# Designing a minibinder for YqfC

The target is the putative sporulation protein YqfC from Bacillota.

Target sequence: MRIKKQKQQLLTERNTLGSSLLGQESHLELCSNRELLVDGCKGIVEYNDTLIRLHIPEGQLKVSGRELQIACMSEDSLIVRGFLSGLEYCN

Starting binder: SEEELRERFLKILRELAEEGEYFRAVNLAALAFMGARYLGLKELARALKEFGYELREKYGISPEEVSRSPPPASEQAEFFRIFEEQ

Here is the predicted structure of the unmutated complex.
Amino acid sequence: MRIKKQKQQLLTERNTLGSSLLGQESHLELCSNRELLVDGCKGIVEYNDTLIRLHIPEGQLKVSGRELQIACMSEDSLIVRGFLSGLEYCN
Amino acid sequence: SEEELRERFLKILRELAEEGEYFRAVNLAALAFMGARYLGLKELARALKEFGYELREKYGISPEEVSRSPPPASEQAEFFRIFEEQ
């Protein structure tokens, strides 16, 4: 398990590092239907416990679910936890 | 107004810090910062960021510790709704 996660982490970092660091793309990591890491988030547009709308370089990301909560990691990254039911890019 | 939002947010955050709810206060400050940044409220965003950083430095709180202790979803939603209430 640790080796598989480490491999996937390395591939993800290689594919998005330059774009995310320059604020040109967001990067999403979904763990089950319980946790979504968002890197490259520019702000929170709308928040309640069934809907979170984030501002990202690609436009807006709509996260649907229930009991949604946010844990902020830095200025540009956050984790959405809860029972996730949908992700939708809105442009 | 932006100054009214600042007073409301900081009052709540300071009360949490006085009660020893440091993780809640830091997380909620970051939450409001993300909202303020989206709305272009630069002075409010700066104040919220400074509050969070000062509290983390004062009590030696890491981002990982904050991420493991987020406030309940209902508290976060109520706190964020302050942007909509005037």
């Amino acid at each position: 398990m640790r080796i598989k996660k480490q491999k996937q982490q390395l591939l993800t970092e290689r594919n998005t590092l330059g774009s995310s660091l320059l604020g040109q793309e967001s990067h999403l990591e979904l763990c089950s239907n319980r946790e979504l890491l968002v890197d490259g988030c520019k702000g929170i547009v709308e928040y309640n416990d069934t809907l979170i709308r984030l501002h990202i370089p690609e436009g807006q990301l709509k996260v649907s679910g229930r009991e949604l909560q946010i844990a902020c990691m830095s200025e540009d990254s956050l984790i959405v936890r809860g029972f996730l039911s949908g992700l939708e890019y809105c442009n | 107004s932006e100054e009214e939002l600042r007073e409301r947010f900081l009052k709540i955050l300071r009360e949490l810090a006085e009660e020893g709810e440091y993780f809640r206060a830091v997380n909620l400050a970051a939450l409001a910062f993300m909202g303020a940044r989206y709305l272009g409220l630069k002075e409010l965003a700066r104040a919220l960021k400074e509050f969070g950083y000062e509290l983390r430095e004062k009590y030696g709180i890491s981002p990982e510790e904050v991420s493991r202790s987020p406030p309940p979803a209902s508290e976060q939603a109520e706190f964020f709704r302050i942007f909509e209430e005037q």

Every structure and every effect on binding described here comes from computation, not experiment.

## A30M

Is the A30M candidate a better binder, a worse one, or equivalent? It is predicted to be better, and becomes the current lead. In the binder's second helix, Ala30 touches only the target's Cys72, whereas methionine also reaches Glu75. Binder residues Asn27 and Tyr53 gain hydrogen bonds to the target backbone too. The longer side chain probably fills space that alanine leaves empty.

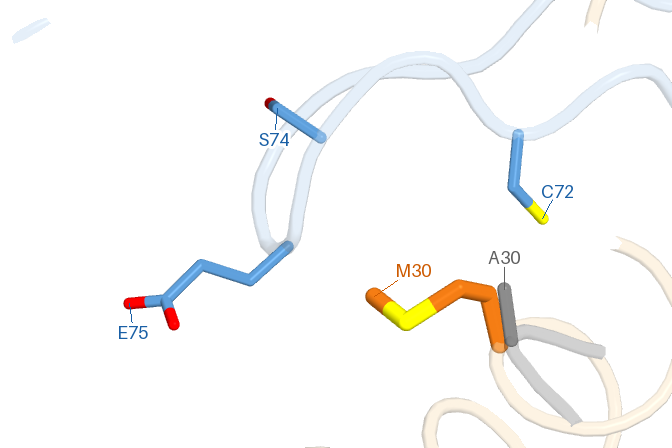
A30M, with the old side chain gray, the new one orange, and target residues Cys72, Ser74 and Glu75 blue. Each close-up shows one of several predicted models, with close polar atoms joined by dashes; the discussion ignores those that don't recur across predictions.

## A73G + F80Q

Does A73G + F80Q raise, lower, or preserve binding? It sharply lowers predicted binding. Both changes lie in the binder's fifth helix. Gly73 loses alanine's contact with target Glu67. Phe80 rests against the target's Ile44, Glu46 and Tyr47, while glutamine only grazes Tyr47. Lost nonpolar packing is a likely cause, though the two changes cannot be weighed separately.

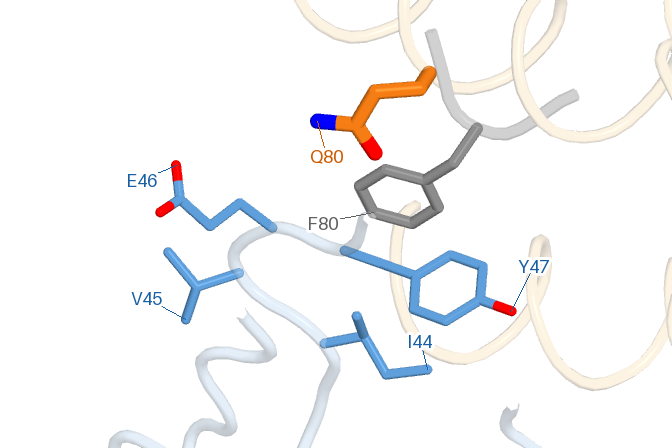
F80Q beside target residues Ile44, Val45, Glu46 and Tyr47.

## R37K + S67A

Would R37K + S67A make the binder worse or better? Neither, by prediction, so the lead stays. Lys37 keeps arginine's packing against target Lys42 and its hydrogen bond to the Glu75 backbone, but drops those to Cys41 and Lys42. Binder position 67 bonds to target Arg81 through its own backbone, which alanine can do as well as serine.

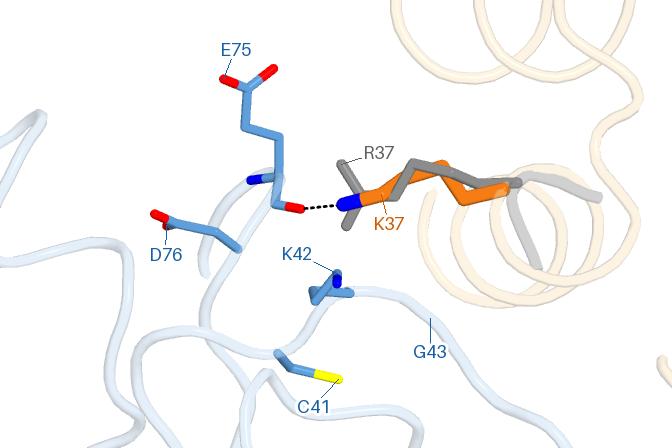
R37K with target residues Cys41, Lys42, Glu75 and Asp76.

## F80H

What does F80H do to affinity? Predicted affinity decreases. Histidine still meets the target's Ile44 but gives up Glu46 and Tyr47, and the binder's Pro70 and Ala73 also lose contacts. A smaller, more polar ring seems to cover this target strand less well than phenylalanine.

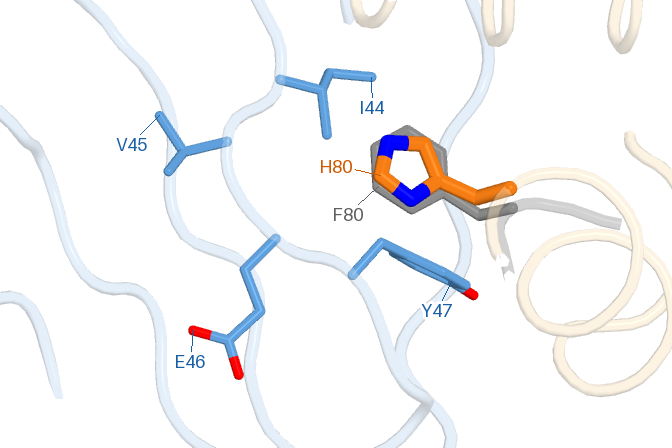
F80H against the target stretch from Ile44 to Tyr47.

## Y38K + F80W

Is Y38K + F80W better, worse, or equivalent? It is predicted to bind far worse. In the current lead, Tyr38 lies against the target's Ile44, Val45 and His55, and binder Phe80 shares Ile44. The candidate cannot be placed reliably on the target, so its contacts are unknown. Either lysine's charge or tryptophan's bulk could be responsible.

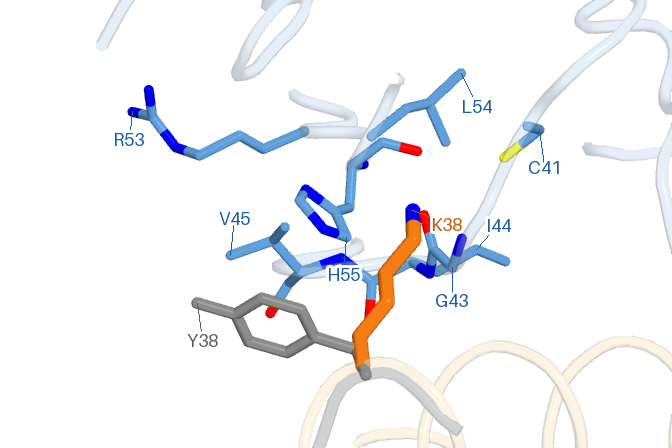
Y38K laid onto the earlier design's pose, near target residues Ile44, Val45 and His55.

## L31H + Y53R

Consider L31H + Y53R: does binding rise, fall, or hold? Computed binding falls steeply. His31 keeps leucine's contacts with target Tyr47 and Ile70 and bonds to the Ile70 backbone, but loses Ile44. In the binder's third helix, Arg53 forfeits tyrosine's hydrogen bond to the backbone of target Glu75. A polar ring may suit leucine's hydrophobic site poorly, but neither change is tested alone.

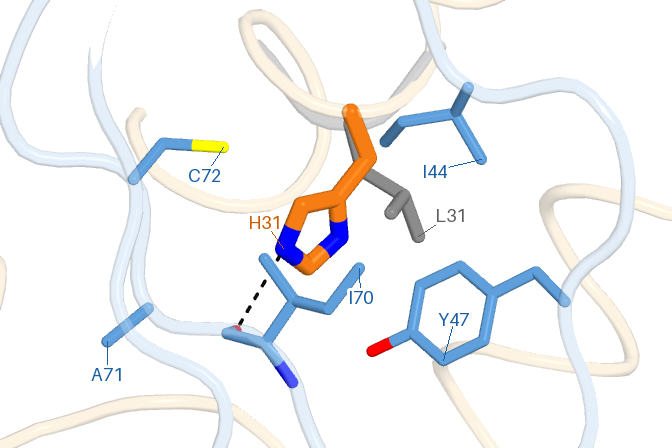
L31H among target residues Ile44, Tyr47 and Ile70.

## F33R

Would F33R make binding worse or better? Worse, in the model. Like phenylalanine, Arg33 lies against target Glu75, and it adds a salt bridge and a hydrogen bond to that residue's backbone. Along the same binder helix, however, Asn27 and Arg37 lose hydrogen bonds to the target, and Met34 loses touch with Glu75. These losses may outweigh the attractive new charge pair.

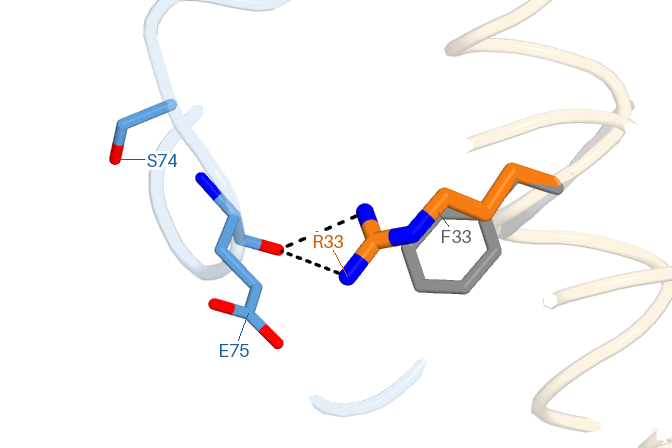
F33R next to target residues Ser74 and Glu75.

## M34F + Y38E

How does M34F + Y38E affect affinity? Predicted affinity increases, and both changes join A30M in the current lead. Phe34 retains methionine's contacts, including a backbone-to-backbone hydrogen bond with target Ile44, and extends to Cys72 and Leu78. Glu38 keeps tyrosine's packing partners, adds target Gly43 and hydrogen-bonds to His55. Fuller hydrophobic packing and the new polar bond may both help, though their shares are unresolved.

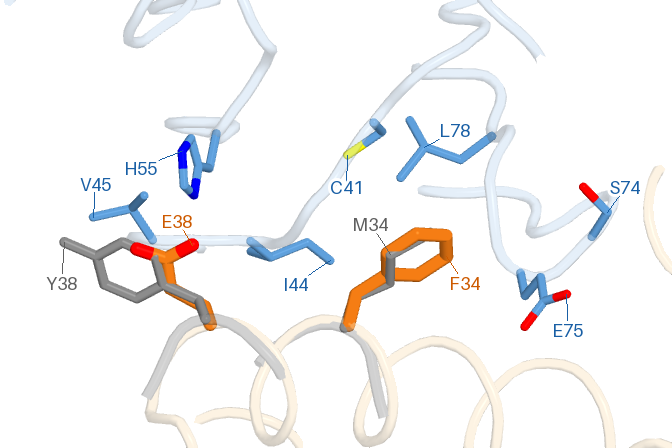
M34F + Y38E with target residues including Ile44, Val45, His55 and Leu78.

## P70R

Does P70R give a better, worse, or equivalent binder? The prediction is a worse one. Pro70, in a binder loop, sits against the target's Gln69 and Ala71. Arginine leaves them and approaches target Arg81. Repulsion between the positive charges, along with the loss of proline's packing and rigidity, plausibly explains the decline.

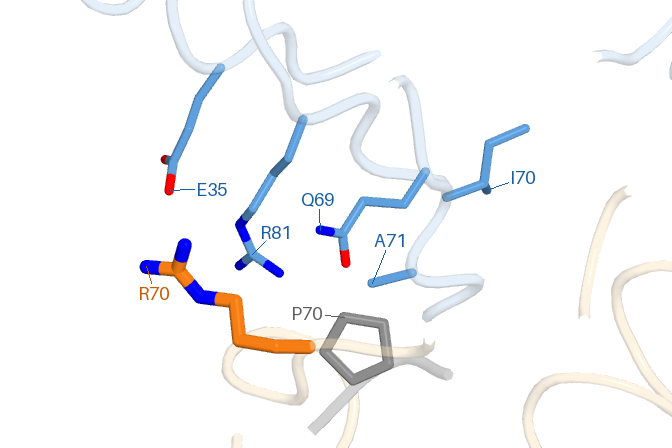
P70R near target residues Glu35, Gln69, Ala71 and Arg81.

## N27F + K49R

Does N27F + K49R raise, lower, or preserve binding? It lowers modelled binding. Asn27 hydrogen-bonds to the target backbone at Ile70 and Cys72, which a phenylalanine side chain cannot do. The ring instead leans on Ile70, Ala71 and Met73, and neighboring binder residues shift their contacts toward Met73. Arg49 meanwhile loses lysine's salt bridge to target Glu75. Either polar loss could matter.

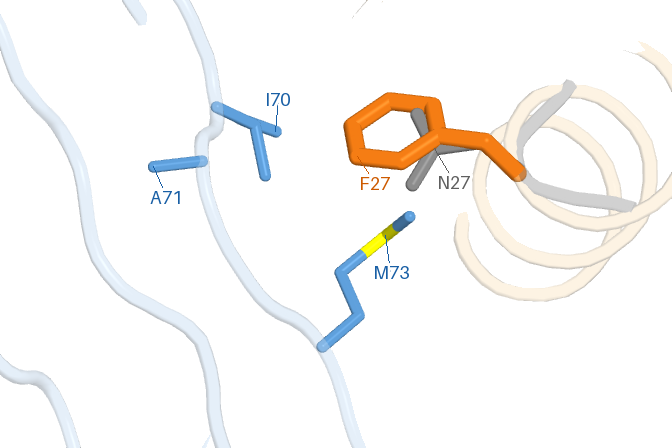
N27F with target residues Ile70, Ala71 and Met73, the old binder laid onto the new pose.

## N27F + F33Y

Would N27F + F33Y leave the binder worse or better? Far worse, by prediction. Phe27 again sacrifices asparagine's hydrogen bonds, while binder Met30 leaves the target's Cys72 and Glu75 for Met73. Tyr33 adds a hydrogen bond to the Glu75 backbone. The recurring shift suggests that Asn27 helps align the binder's second helix, but the contacts do not explain why this pair fares so badly.

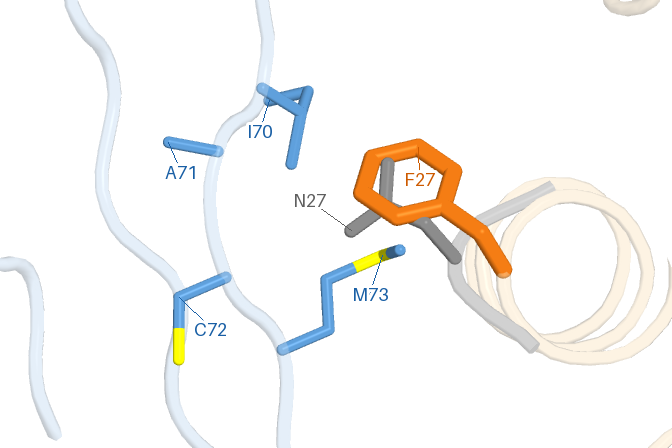
N27F beside target residues Ile70, Ala71, Cys72 and Met73.

## L39R

What is the effect of L39R on affinity? None is discernible in the prediction, and the lead is unchanged. Leu39, in the binder's second helix, makes no lasting contact, whereas arginine hydrogen-bonds to the target backbone at Ile44 and Val45. The cost of immobilizing and desolvating a long, charged side chain may cancel that gain.

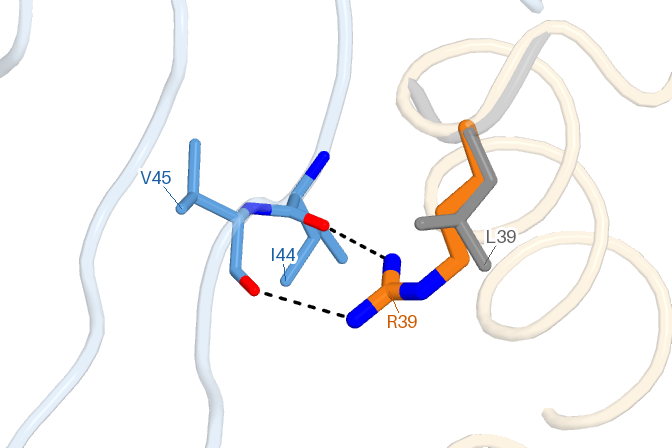
L39R with target residues Ile44 and Val45.

## S67A + P70R

Is S67A + P70R better, worse, or equivalent? It is expected to bind worse. Ala67 keeps the backbone hydrogen bond to target Arg81 and touches Met73. Arg70 now forms a salt bridge with target Glu35, yet still sits close to Arg81. As P70R also does worse alone, it is the likelier cause.

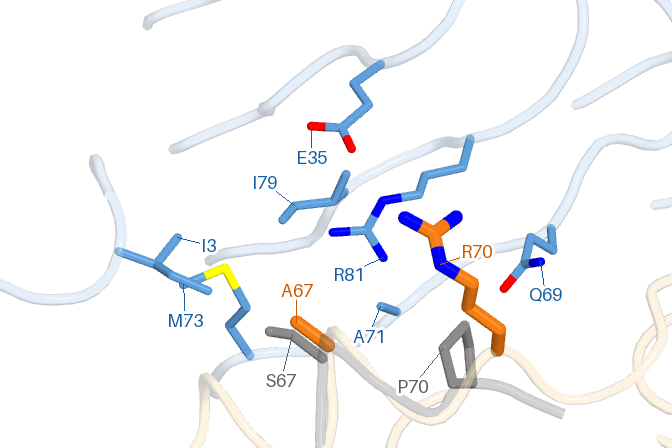
S67A + P70R with target residues including Glu35, Gln69, Met73 and Arg81.

## E38L

Consider E38L: does it strengthen, weaken, or preserve binding? It greatly weakens predicted binding. Leucine still touches the target's Val45 and His55, but loses Gly43, Ile44 and the hydrogen bond to His55. With no other contacts altered, this suggests that glutamate's reach and polar tip matter here, and that hydrophobicity alone is no substitute.

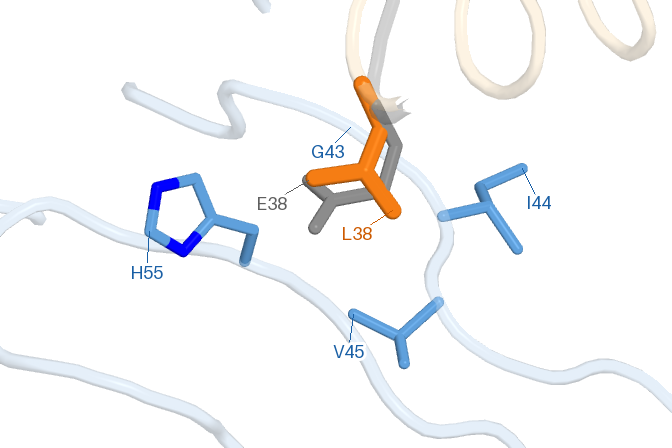
E38L beside target residues Gly43, Ile44, Val45 and His55.

## L39R + A77I

Would L39R + A77I make the binder worse or better? Better, in the model, and both changes enter the current lead. Arg39 again bonds to the target backbone at Ile44 and Val45. In the fifth helix, Ile77 extends alanine's contact with target Tyr47 to Asn48, and binder Ala73 picks up target Gln69. Since L39R alone is neutral, the gain probably comes from the larger Ile77, by itself or together with Arg39.

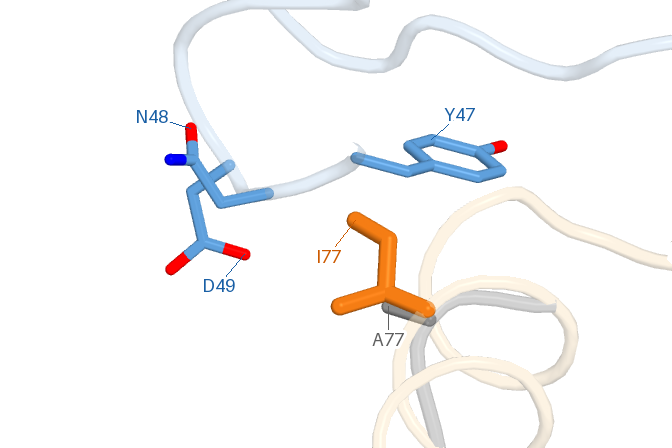
A77I near target residues Tyr47, Asn48 and Asp49.

## N27I + Q76M

How does affinity respond to N27I + Q76M? Computed affinity decreases. Ile27 loses asparagine's bonds to the target backbone and merely brushes Met73, toward which nearby binder residues shift again. Met76 still touches target Tyr47, but lacks glutamine's hydrogen bonds to Tyr47 and Ile70 and its packing against Gln69 and Ile70. Removing both amides probably loosens the hold on this target strand.

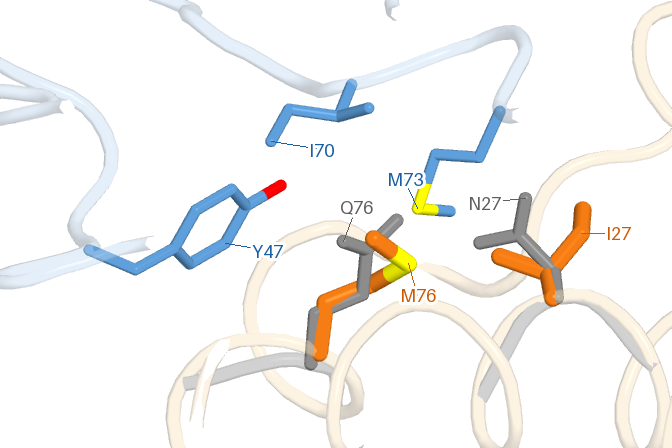
N27I + Q76M with target residues Tyr47, Ile70 and Met73, the old binder laid onto the new pose.

## F34E + E38R

Is F34E + E38R a better binder, a worse one, or equivalent? It is predicted to be far worse. No dependable bound arrangement emerges, so only the old contacts offer clues. Glu34 would put a charge where phenylalanine meets the target's hydrophobic Ile44 and Leu78 and acidic Glu75 and Asp76. Arg38 reverses the charge beside target His55. Either could disrupt the interface.

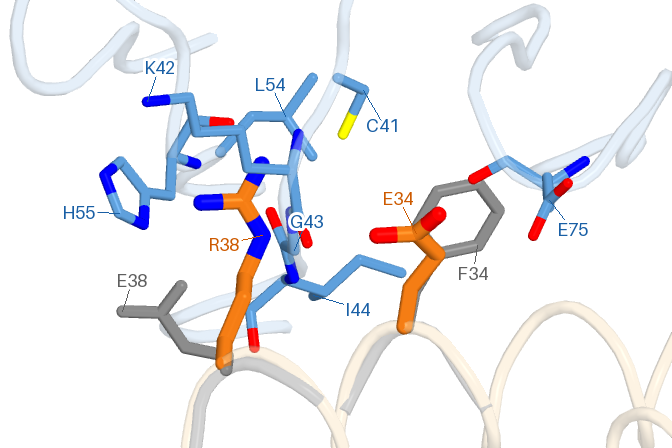
F34E + E38R laid onto the earlier design's pose, near target residues Cys41, Ile44, His55 and Glu75.

## F33L + Q76M

Does F33L + Q76M raise, lower, or preserve binding? It roughly preserves predicted binding, and is not carried forward. Leu33 touches target Glu75 as phenylalanine does. Met76 loses glutamine's hydrogen bonds but stays against target Tyr47 and Ile70, while binder Ser67 gains a backbone bond to target Cys72. Methionine's apparent tolerance here points to N27I as the likelier problem in N27I + Q76M.

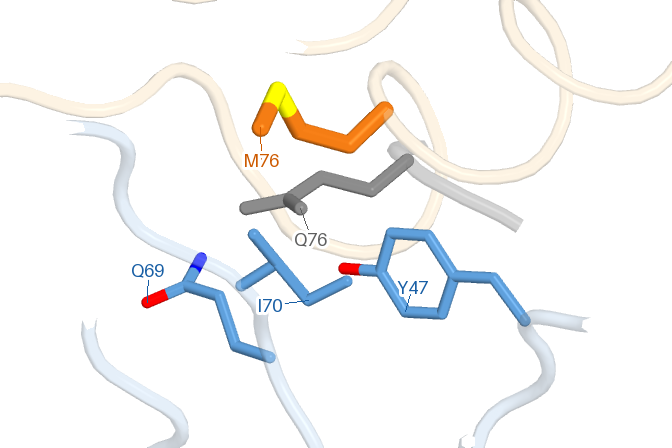
Q76M among target residues Tyr47, Gln69 and Ile70.

## R39H + F80G

Would R39H + F80G make binding worse or better? Much worse, according to the prediction. Neither new residue keeps a stable contact: His39 loses arginine's bonds to the target backbone, and Gly80 abandons target Ile44 and Tyr47. Because position 39 makes no contact in earlier leads either, the missing Phe80 ring is the more probable cause.

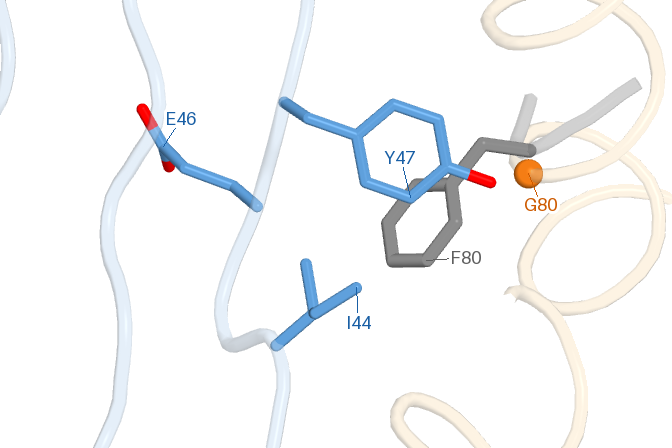
F80G beside target residues Ile44, Glu46 and Tyr47.

## A30M + M34F + Y38E + L39R + A77I

The best design overall carries these five changes. It is predicted to bind far better than the starting binder, and its interface is modelled with confidence.

Final sequence: SEEELRERFLKILRELAEEGEYFRAVNLAMLAFFGARERGLKELARALKEFGYELREKYGISPEEVSRSPPPASEQIEFFRIFEEQ

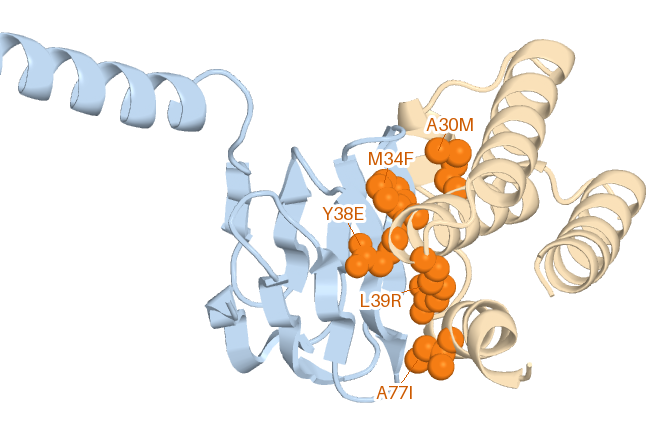
The whole final complex, with the target pale blue, the binder pale orange, and side chains that differ from the start as orange spheres.

What does YqfC want from a binder? The predictions favor a second helix with substantial nonpolar side chains: Met30 against target Cys72, Leu31 against target Tyr47 and Ile70, and Phe34 spanning target Ile44, Cys72 and Leu78. In the fifth helix, they favor Ile77 and Phe80 around the target's Tyr47. Every candidate that replaces Phe80 fares worse.

Around this core, they favor well-placed polar groups, especially Asn27 for the target backbone at Ile70 and Cys72, and Glu38 for target His55. The binder also retains Lys49, paired with target Glu75. Binder positions 33, 37, 39, 67 and 76 appear to allow some substitutions.

The predictions argue against arginine at binder positions 33 and 70, and against leucine at 38. Less directly, since the evidence comes from paired changes, they also disfavor hydrophobic residues at 27, histidine at 31, a negative charge at 34 and a positive charge at 38. An added hydrogen bond or salt bridge is not enough to improve predicted binding, particularly when it costs contacts already in place.